Interviewer: The target is the ribosomal protein S18 acetylase RimI-like enzyme from Mucilaginibacter.

Its sequence is: MTGLHIREFKEDDSHVLRDIYLISRTQTFTWFDTSEYKVDDFDKDTQGEHILVADYDGAVIGFISCWLPDNFIHHLFVHPAYVQQGVGKVLLNAAIATLHRPVTLKCLIHNENAVAFYRSQGWQIVERGQGKSGDYYLMDLL

The starting minibinder is: MKSLAERLIEIAEKNGIEIKGDILAEDEEEAEEIAERLKEIFEKAGLDVEVKADGDVILVKNNGEMVFFLLKLK

Computed backbone of the complex, before any changes:
């Protein structure tokens, strides 16, 4: 995707990432009630995390957040207008390049597209768990 | 002010390497050679950089700031 690169988060990106986080979660998570999602959830949910953004010719169109102490990928979201164009893959690979193996993530079981995506990228299901937003797979990349 | 990414893209293009699109390599060995050449090019332009090919990206690090360009193995 010509014009796409990954860079570190800047404070000026915050308002667009808040929007991406809200819109993407609301449109993606159709199996449970998202009516209580707030714009400022992004700030709370990524506090203390390392964030990389997808920059498409100066427009921020996605992000990935990592909890570095555990080599854990916490959030990966792409603006709905840009999904299925390889942006998620590039964000994921950039994050992996900055982390130590094994890398882990949790993926909601009902998010079938995301589970399929991670499996296509070599991630393996380690175990199944229950969380506040529903059941998830714990996945790793060795 | 030009971002680090914009400066890197311009420098690479002036030296015959396009990094704004997918950087194409046959295998990991060629990807490492491209990263080494990019490092030399950026250093000649006055930047103090680390450059690394890793999976589907080429990472450039300058003074702690990281930029990742797309790498495609054929």
């Amino acid at each position: 995707m010509t014009g796409l690169h990954i860079r570190e988060f800047k404070e000026d990106d915050s308002h667009v990432l808040r929007d991406i986080y809200l819109i993407s979660r609301t449109q993606t998570f159709t199996w449970f009630d998202t009516s209580e999602y707030k714009v400022d959830d992004f700030d709370k949910d990524t506090q203390g995390e390392h964030i990389l953004v997808a920059d498409y010719d100066g427009a921020v169109i996605g992000f990935i957040s990592c909890w570095l102490p555990d080599n854990f990928i916490h959030h990966l979201f792409v603006h709905p207008a840009y999904v299925q164009q390889g942006v998620g893959k590039v964000l994921l690979n950039a994050a992996i390049a900055t982390l130590h193996r094994p890398v882990t993530l949790k993926c909601l079981i009902h998010n079938e597209n995301a589970v399929a995506f991670y499996r296509s990228q070599g991630w393996q299901i380690v175990e199944r768990g229950q969380g506040k937003s529903g059941d998830y797979y714990l996945m790793d990349l060795l | 002010m030009k971002s680090l990414a914009e400066r890197l893209i311009e420098i690479a293009e002036k030296n015959g390497i396009e990094i704004k699109g997918d950087i194409l390599a046959e295998d990991e060995e060629e990807a490492e050679e491209i990263a080494e050449r990019l490092k030399e090019i950026f250093e000649k332009a006055g930047l103090d950089v680390e450059v690394k090919a890793d999976g589907d990206v080429i990472l450039v690090k300058n003074n702690g700031e990281m930029v990742f360009f797309l790498l495609k193995l054929k």

Designer: All the structures and binding effects we discuss are computed predictions, and none is measured.

Interviewer: The first candidate is Lys20Arg. The binder's Lys20, in a loop, rests against target Gly3, shares a backbone hydrogen bond with it, and forms a salt bridge with target Asp57. Does the variant lose or gain affinity?

Designer: It loses a great deal of predicted affinity, and no reliable bound arrangement emerges. Arginine keeps the positive charge, so the old contacts don't explain the loss.

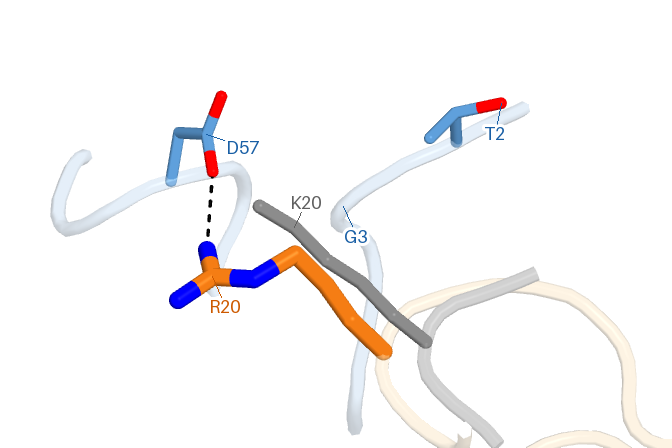
Lys20Arg beside target Thr2, Gly3 and Asp57, with the old side chain gray, the new one orange and target residues blue. Each close-up shows one of several predicted models, with close polar atoms joined by dashes; the description keeps to bonds found in a majority of the models.

Interviewer: The binder's Ile17 is a loop residue with no consistent target contact. Any binding penalty from Ile17Gln?

Designer: Yes, a large predicted penalty. The binder has no convincing placement on the target. Perhaps isoleucine supports the binder's own fold in a way that polar glutamine cannot.

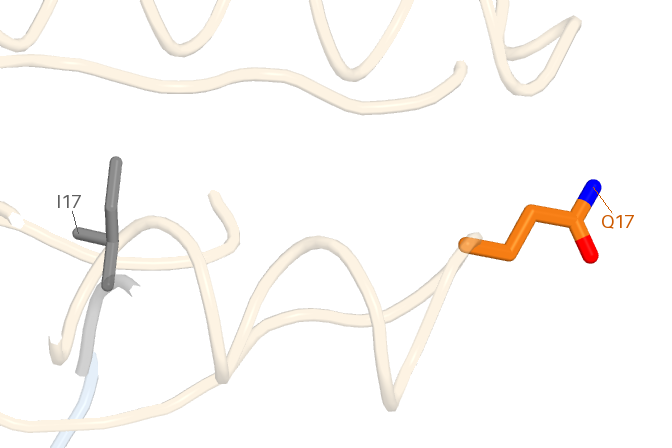
Ile17Gln, laid onto the earlier design's pose, with no target residue near enough to draw.

Interviewer: Met66, in the binder's fourth strand, lies against target Glu8 and Thr98 and makes a backbone hydrogen bond to that glutamate. Does Met66Leu render the binder less effective?

Designer: Yes, far less effective in the prediction, which leaves the complex uncertain. Leucine is also hydrophobic, but its branched shape may not fit where slender, flexible methionine does.

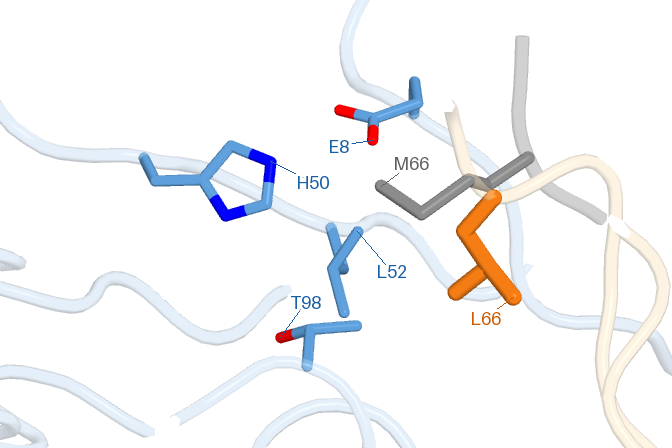
Met66Leu with target Glu8, His50, Leu52 and Thr98.

Interviewer: On the same binder strand, Phe69 leans on target His5. Could Phe69Tyr weaken the interaction?

Designer: Yes, it is expected to weaken it severely, with no dependable binding mode left. Tyrosine adds only a hydroxyl, which may lack room or a hydrogen-bonding partner.

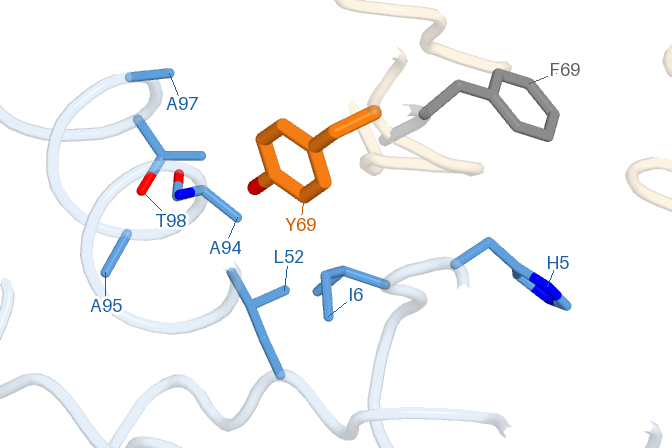
Phe69Tyr, laid onto the earlier design's pose, with target residues including His5, Ile6 and Leu52.

Interviewer: This candidate changes three binder strands at once, with Asp54Ile, Val57Trp and Phe68Ser. Asp54 touches target Ala97, and Val57 grazes target Val90 and Ala94. Phe68 pairs its backbone with target Ile6 and nestles among target Ile6, Leu52, Ala94 and Thr98. Rate the set as positive, negative or null for affinity.

Designer: Strongly negative, by prediction, and the binder finds no clear seat. Serine may empty a hydrophobic patch and tryptophan may crowd the target helix, but no single replacement can be blamed.

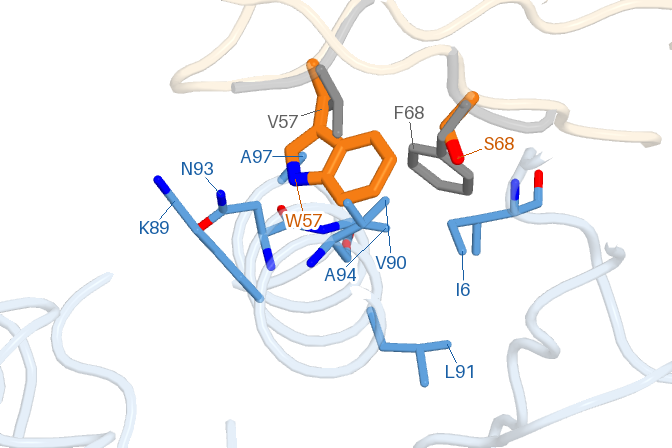
Phe68Ser and Val57Trp, laid onto the earlier design's pose, with target residues including Ile6, Val90, Asn93 and Ala94.

Interviewer: Take Val57Leu alone, where the binder's third-strand valine only skims target Val90 and Ala94. Would that be a stronger or a weaker candidate?

Designer: Much stronger, the prediction suggests. Leu57 settles against Asn93 and Ala94 on the target helix, although binder Asp56 loses its salt bridge to target Lys89. The extra carbon probably lets the side chain reach a surface that valine falls just short of. This candidate becomes the template, the design that further replacements build on.

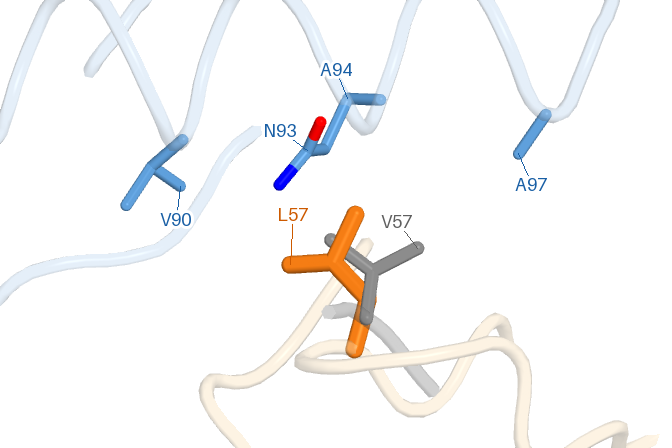
Val57Leu with target Val90, Asn93, Ala94 and Ala97.

Interviewer: Leu70, in the binder's fourth strand, contacts target Leu4 and Val90. Does Leu70Pro lose or gain affinity relative to the template?

Designer: It loses heavily in predicted affinity, and its position on the target is unresolved. Proline has less reach and no backbone amide hydrogen, so it may disturb both the packing and the strand.

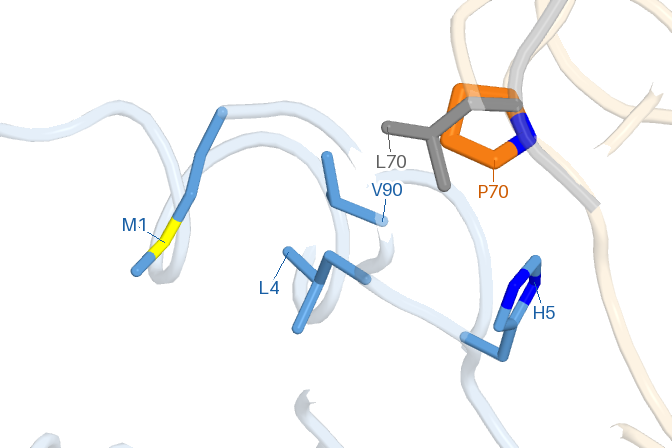
Leu70Pro with target Met1, Leu4, His5 and Val90.

Interviewer: Phe69Tyr returns, now alongside Leu57, again altering the binder ring that meets target His5. Any binding penalty?

Designer: Yes, a steep computed penalty, again without a trustworthy complex. Better packing at binder position 57 apparently doesn't make the hydroxyl acceptable.

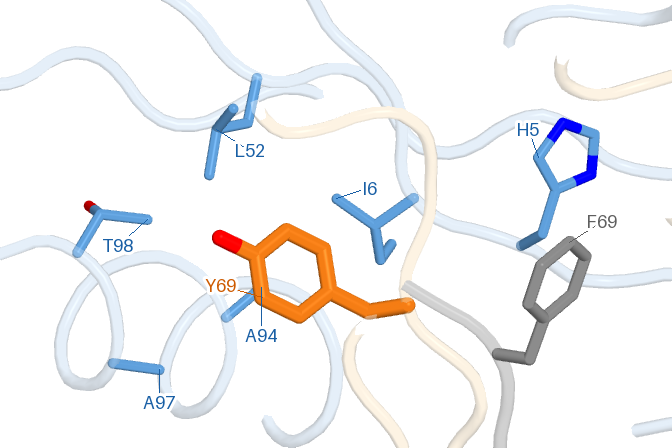
Phe69Tyr with target residues including His5, Ile6, Leu52 and Ala94.

Interviewer: Next come Gly64Tyr, Phe68Tyr and Leu70Thr together. The binder's loop residue Gly64 brushes target Glu8, Phe68 sits in the patch around target Ile6, and Leu70 meets target Leu4 and Val90. Do they render the binder less effective?

Designer: Yes, much less effective as modelled, with no well-defined docking. Putting hydroxyls at two hydrophobic contacts could be costly, as could losing a flexible loop glycine. Their effects can't be separated here.

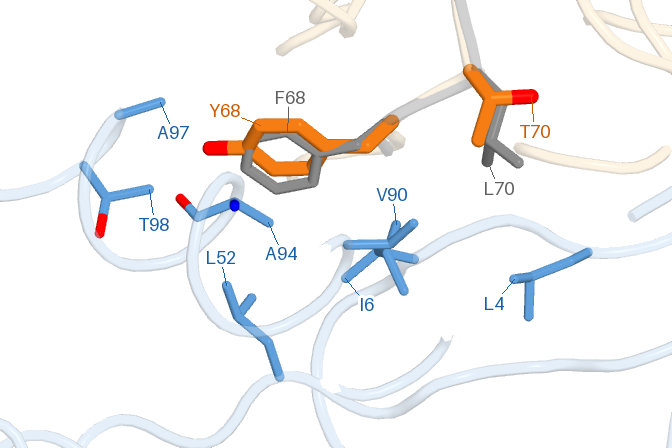
Phe68Tyr and Leu70Thr, laid onto the earlier design's pose, with target residues including Leu4, Ile6, Leu52 and Val90.

Interviewer: Asp22, in a binder loop, makes only glancing contact with target Met1. Could Asp22Pro weaken the interaction?

Designer: Yes, the predicted weakening is large, and no credible bound structure appears. So faint a contact hardly explains that. Proline may distort the loop that holds binder Lys20 against the target.

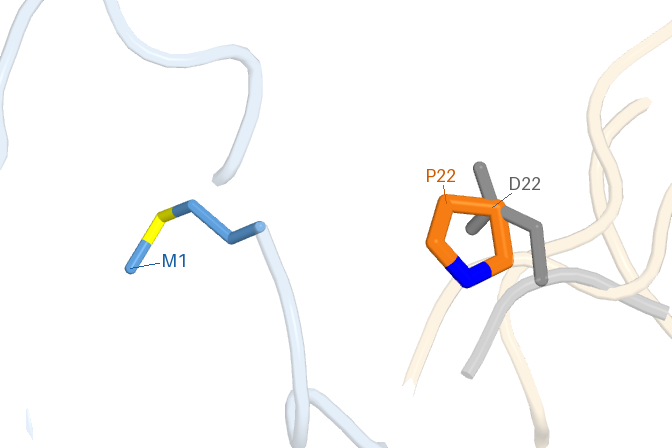
Asp22Pro with target Met1.

Interviewer: In the template, Asp54 on the binder's second strand scarcely reaches target Ala97. Rate Asp54Val as positive, negative or null for affinity.

Designer: Positive, according to the prediction. Val54 now packs against target Ala97. Valine favors strands, and its nonpolar side chain probably suits alanine's methyl group better than a charged carboxylate does. It joins Leu57 in the template.

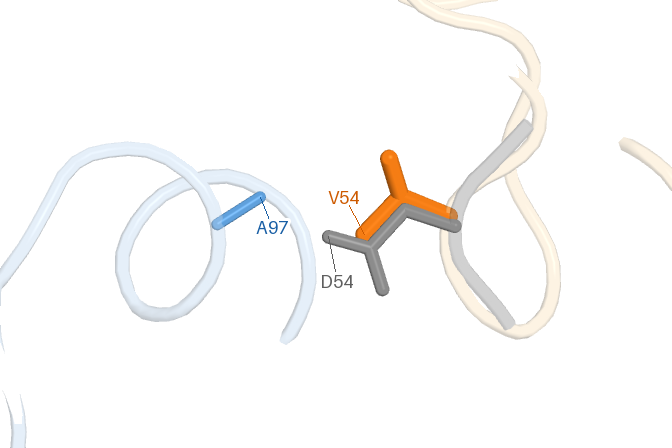
Asp54Val with target Ala97.

Interviewer: The binder's loop residue Asp56 now just brushes target Lys89 and Asn93. Would Asp56Gly make a stronger or a weaker candidate?

Designer: Neither; predicted binding is about equivalent. Gly56 has no lasting target contact, while binder Gly55 gains a backbone hydrogen bond to target Asn93. The aspartate may contribute little, or the new bond may offset its removal. The template keeps Asp56.

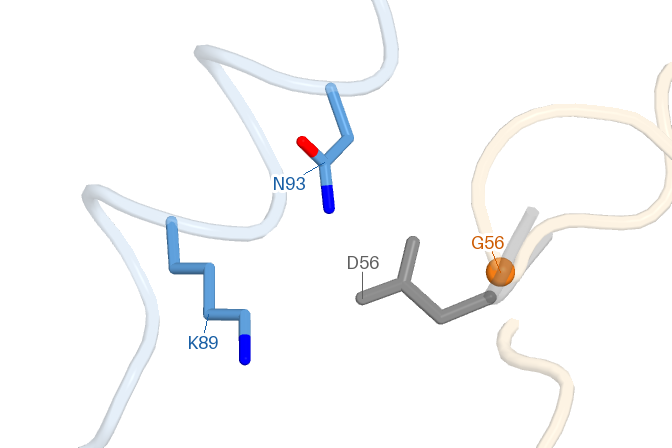
Asp56Gly with target Lys89 and Asn93.

Interviewer: Leu70Pro comes up again, on the template with Val54, where the binder's leucine still touches target Leu4 and Val90. Does it lose or gain affinity?

Designer: It loses predicted affinity. This time Pro70 holds on to target Leu4 but gives up Val90, and binder Asp22 gains a hydrogen bond to the backbone of target Met1. That bond seemingly can't make up for proline's shorter reach and poor fit in a strand, so Leu70 stays.

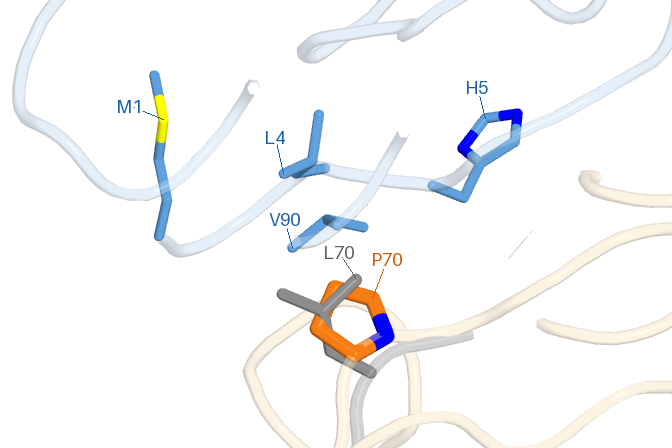
Leu70Pro with target Met1, Leu4, His5 and Val90.

Interviewer: Now Lys20Arg, Gly55Lys and Asp56Gly arrive together, all in binder loops. Lys20 engages target Gly3 and Asp57, Gly55 has no regular partner on the target, and Asp56 grazes target Lys89 and Asn93. Any binding penalty?

Designer: None; it's a predicted bonus, and all three enter the template. Arg20 keeps the backbone bond to target Gly3 and the salt bridge to target Asp57, and now lies against target Thr2. Lys55 packs against target Asn93, while binder Phe68 loses touch with target Thr98.

The added helix contact may help, but Gly55Lys never appears alone. Asp56Gly by itself is neutral and Lys20Arg by itself does badly in the starting design, so the credit belongs to the combination.

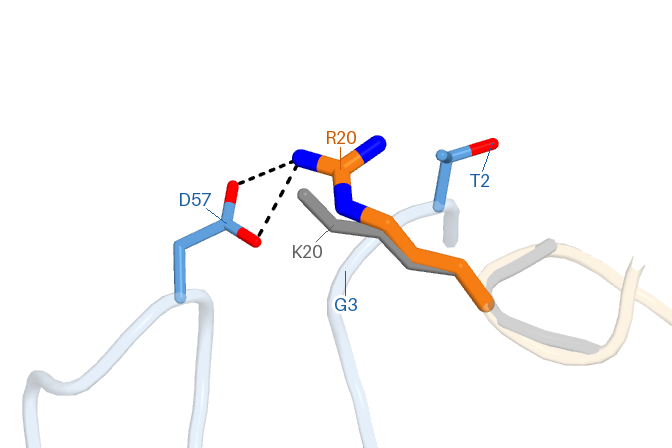
Lys20Arg with target Thr2, Gly3 and Asp57.

Interviewer: Glu65, on the binder's fourth strand, has only a marginal contact with target Glu8. Does Glu65Ala render the binder less effective?

Designer: Yes, it is predicted to be less effective. Ala65 makes the same faint contact, so the contacts don't account for the drop. The template retains Glu65.

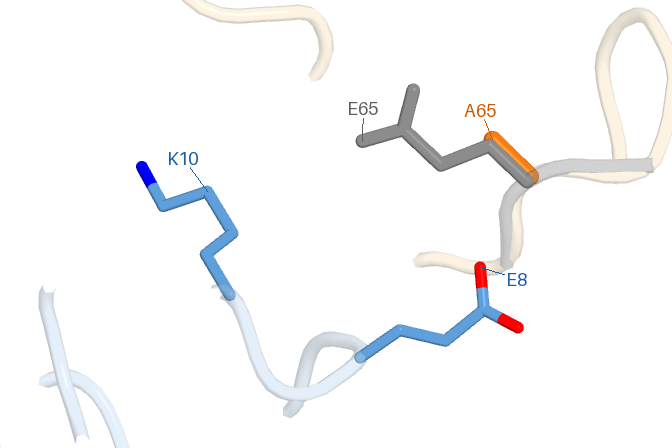
Glu65Ala with target Glu8 and Lys10.

Interviewer: The binder's Leu57 sits against target Asn93 and Ala94. Could Leu57Asn weaken the interaction?

Designer: Yes, it is expected to weaken it greatly. Asn57 only skims target Ile6, Val90, Asn93 and Ala94, though binder Phe68 regains target Thr98. Asparagine resembles leucine in shape but is polar, which suggests that this site needs hydrophobicity as well as reach.

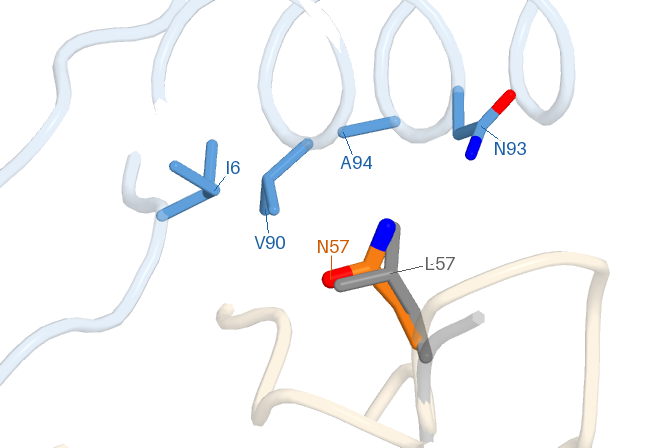
Leu57Asn with target Ile6, Val90, Asn93 and Ala94.

Interviewer: Leu57His replaces that same binder leucine beside target Asn93 and Ala94. Rate it as positive, negative or null for affinity.

Designer: Very negative, as computed. The binder adopts a different pose, with His57 against target Pro69, away from its former partners. The polar, rigid ring probably fits poorly on the helix face that leucine covers.

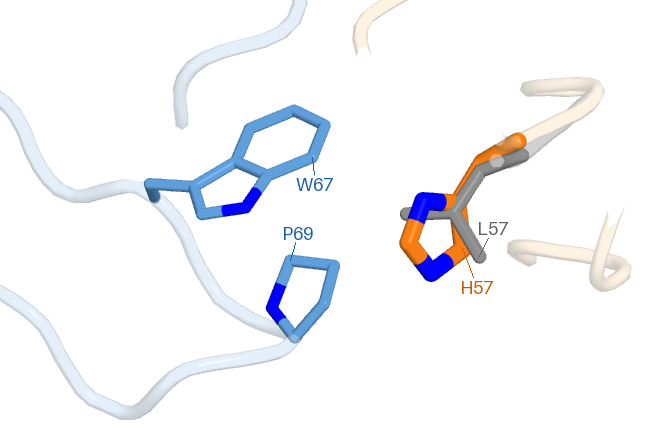
Leu57His with target Trp67 and Pro69, with the old binder laid onto the new pose.

Interviewer: Which design is best overall?

Designer: The template carrying Lys20Arg, Asp54Val, Gly55Lys, Asp56Gly and Val57Leu. It is predicted to bind far better than the start, and its interface is modelled with confidence.

Its sequence is: MKSLAERLIEIAEKNGIEIRGDILAEDEEEAEEIAERLKEIFEKAGLDVEVKAVKGLILVKNNGEMVFFLLKLK

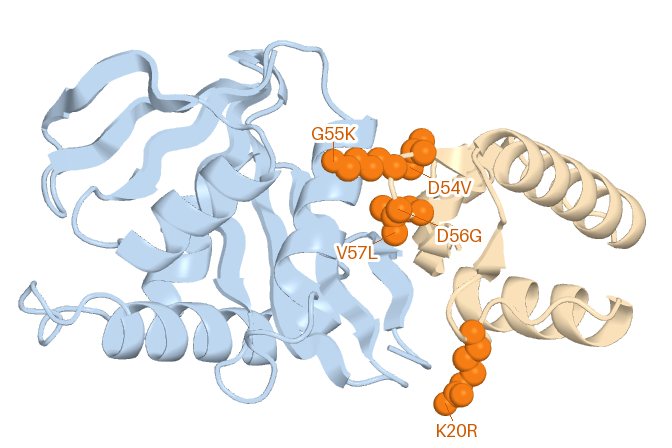
The whole final complex, with the target pale blue, the binder pale orange and side chains that differ from the start as orange spheres.

Interviewer: What does this target want from a binder?

Designer: The predictions favor a binder strand running along the target's strand from Leu4 to Glu8, held by backbone hydrogen bonds and hydrophobic side chains. On the binder, that means flexible Met66 against target Glu8 and Thr98, aromatic Phe68 among target Ile6, Leu52 and Ala94, Phe69 and Ala5 at target His5, and Leu70 spanning target Leu4 and Val90.

They also favor close packing on the neighboring target helix. The clearest gain comes from leucine at binder position 57, against target Asn93 and Ala94, followed by valine at 54, against target Ala97. Binder position 20 offers a backbone bond to target Gly3 and a positive charge to target Asp57, with arginine coming out ahead only in the company of binder Lys55 and Gly56.

In the binder, the predictions disfavor polar residues at 57, tyrosine at 69, leucine at 66 and proline at 22 or 70. They also favor keeping Ile17 and Glu65, even though these make little or no contact with the target.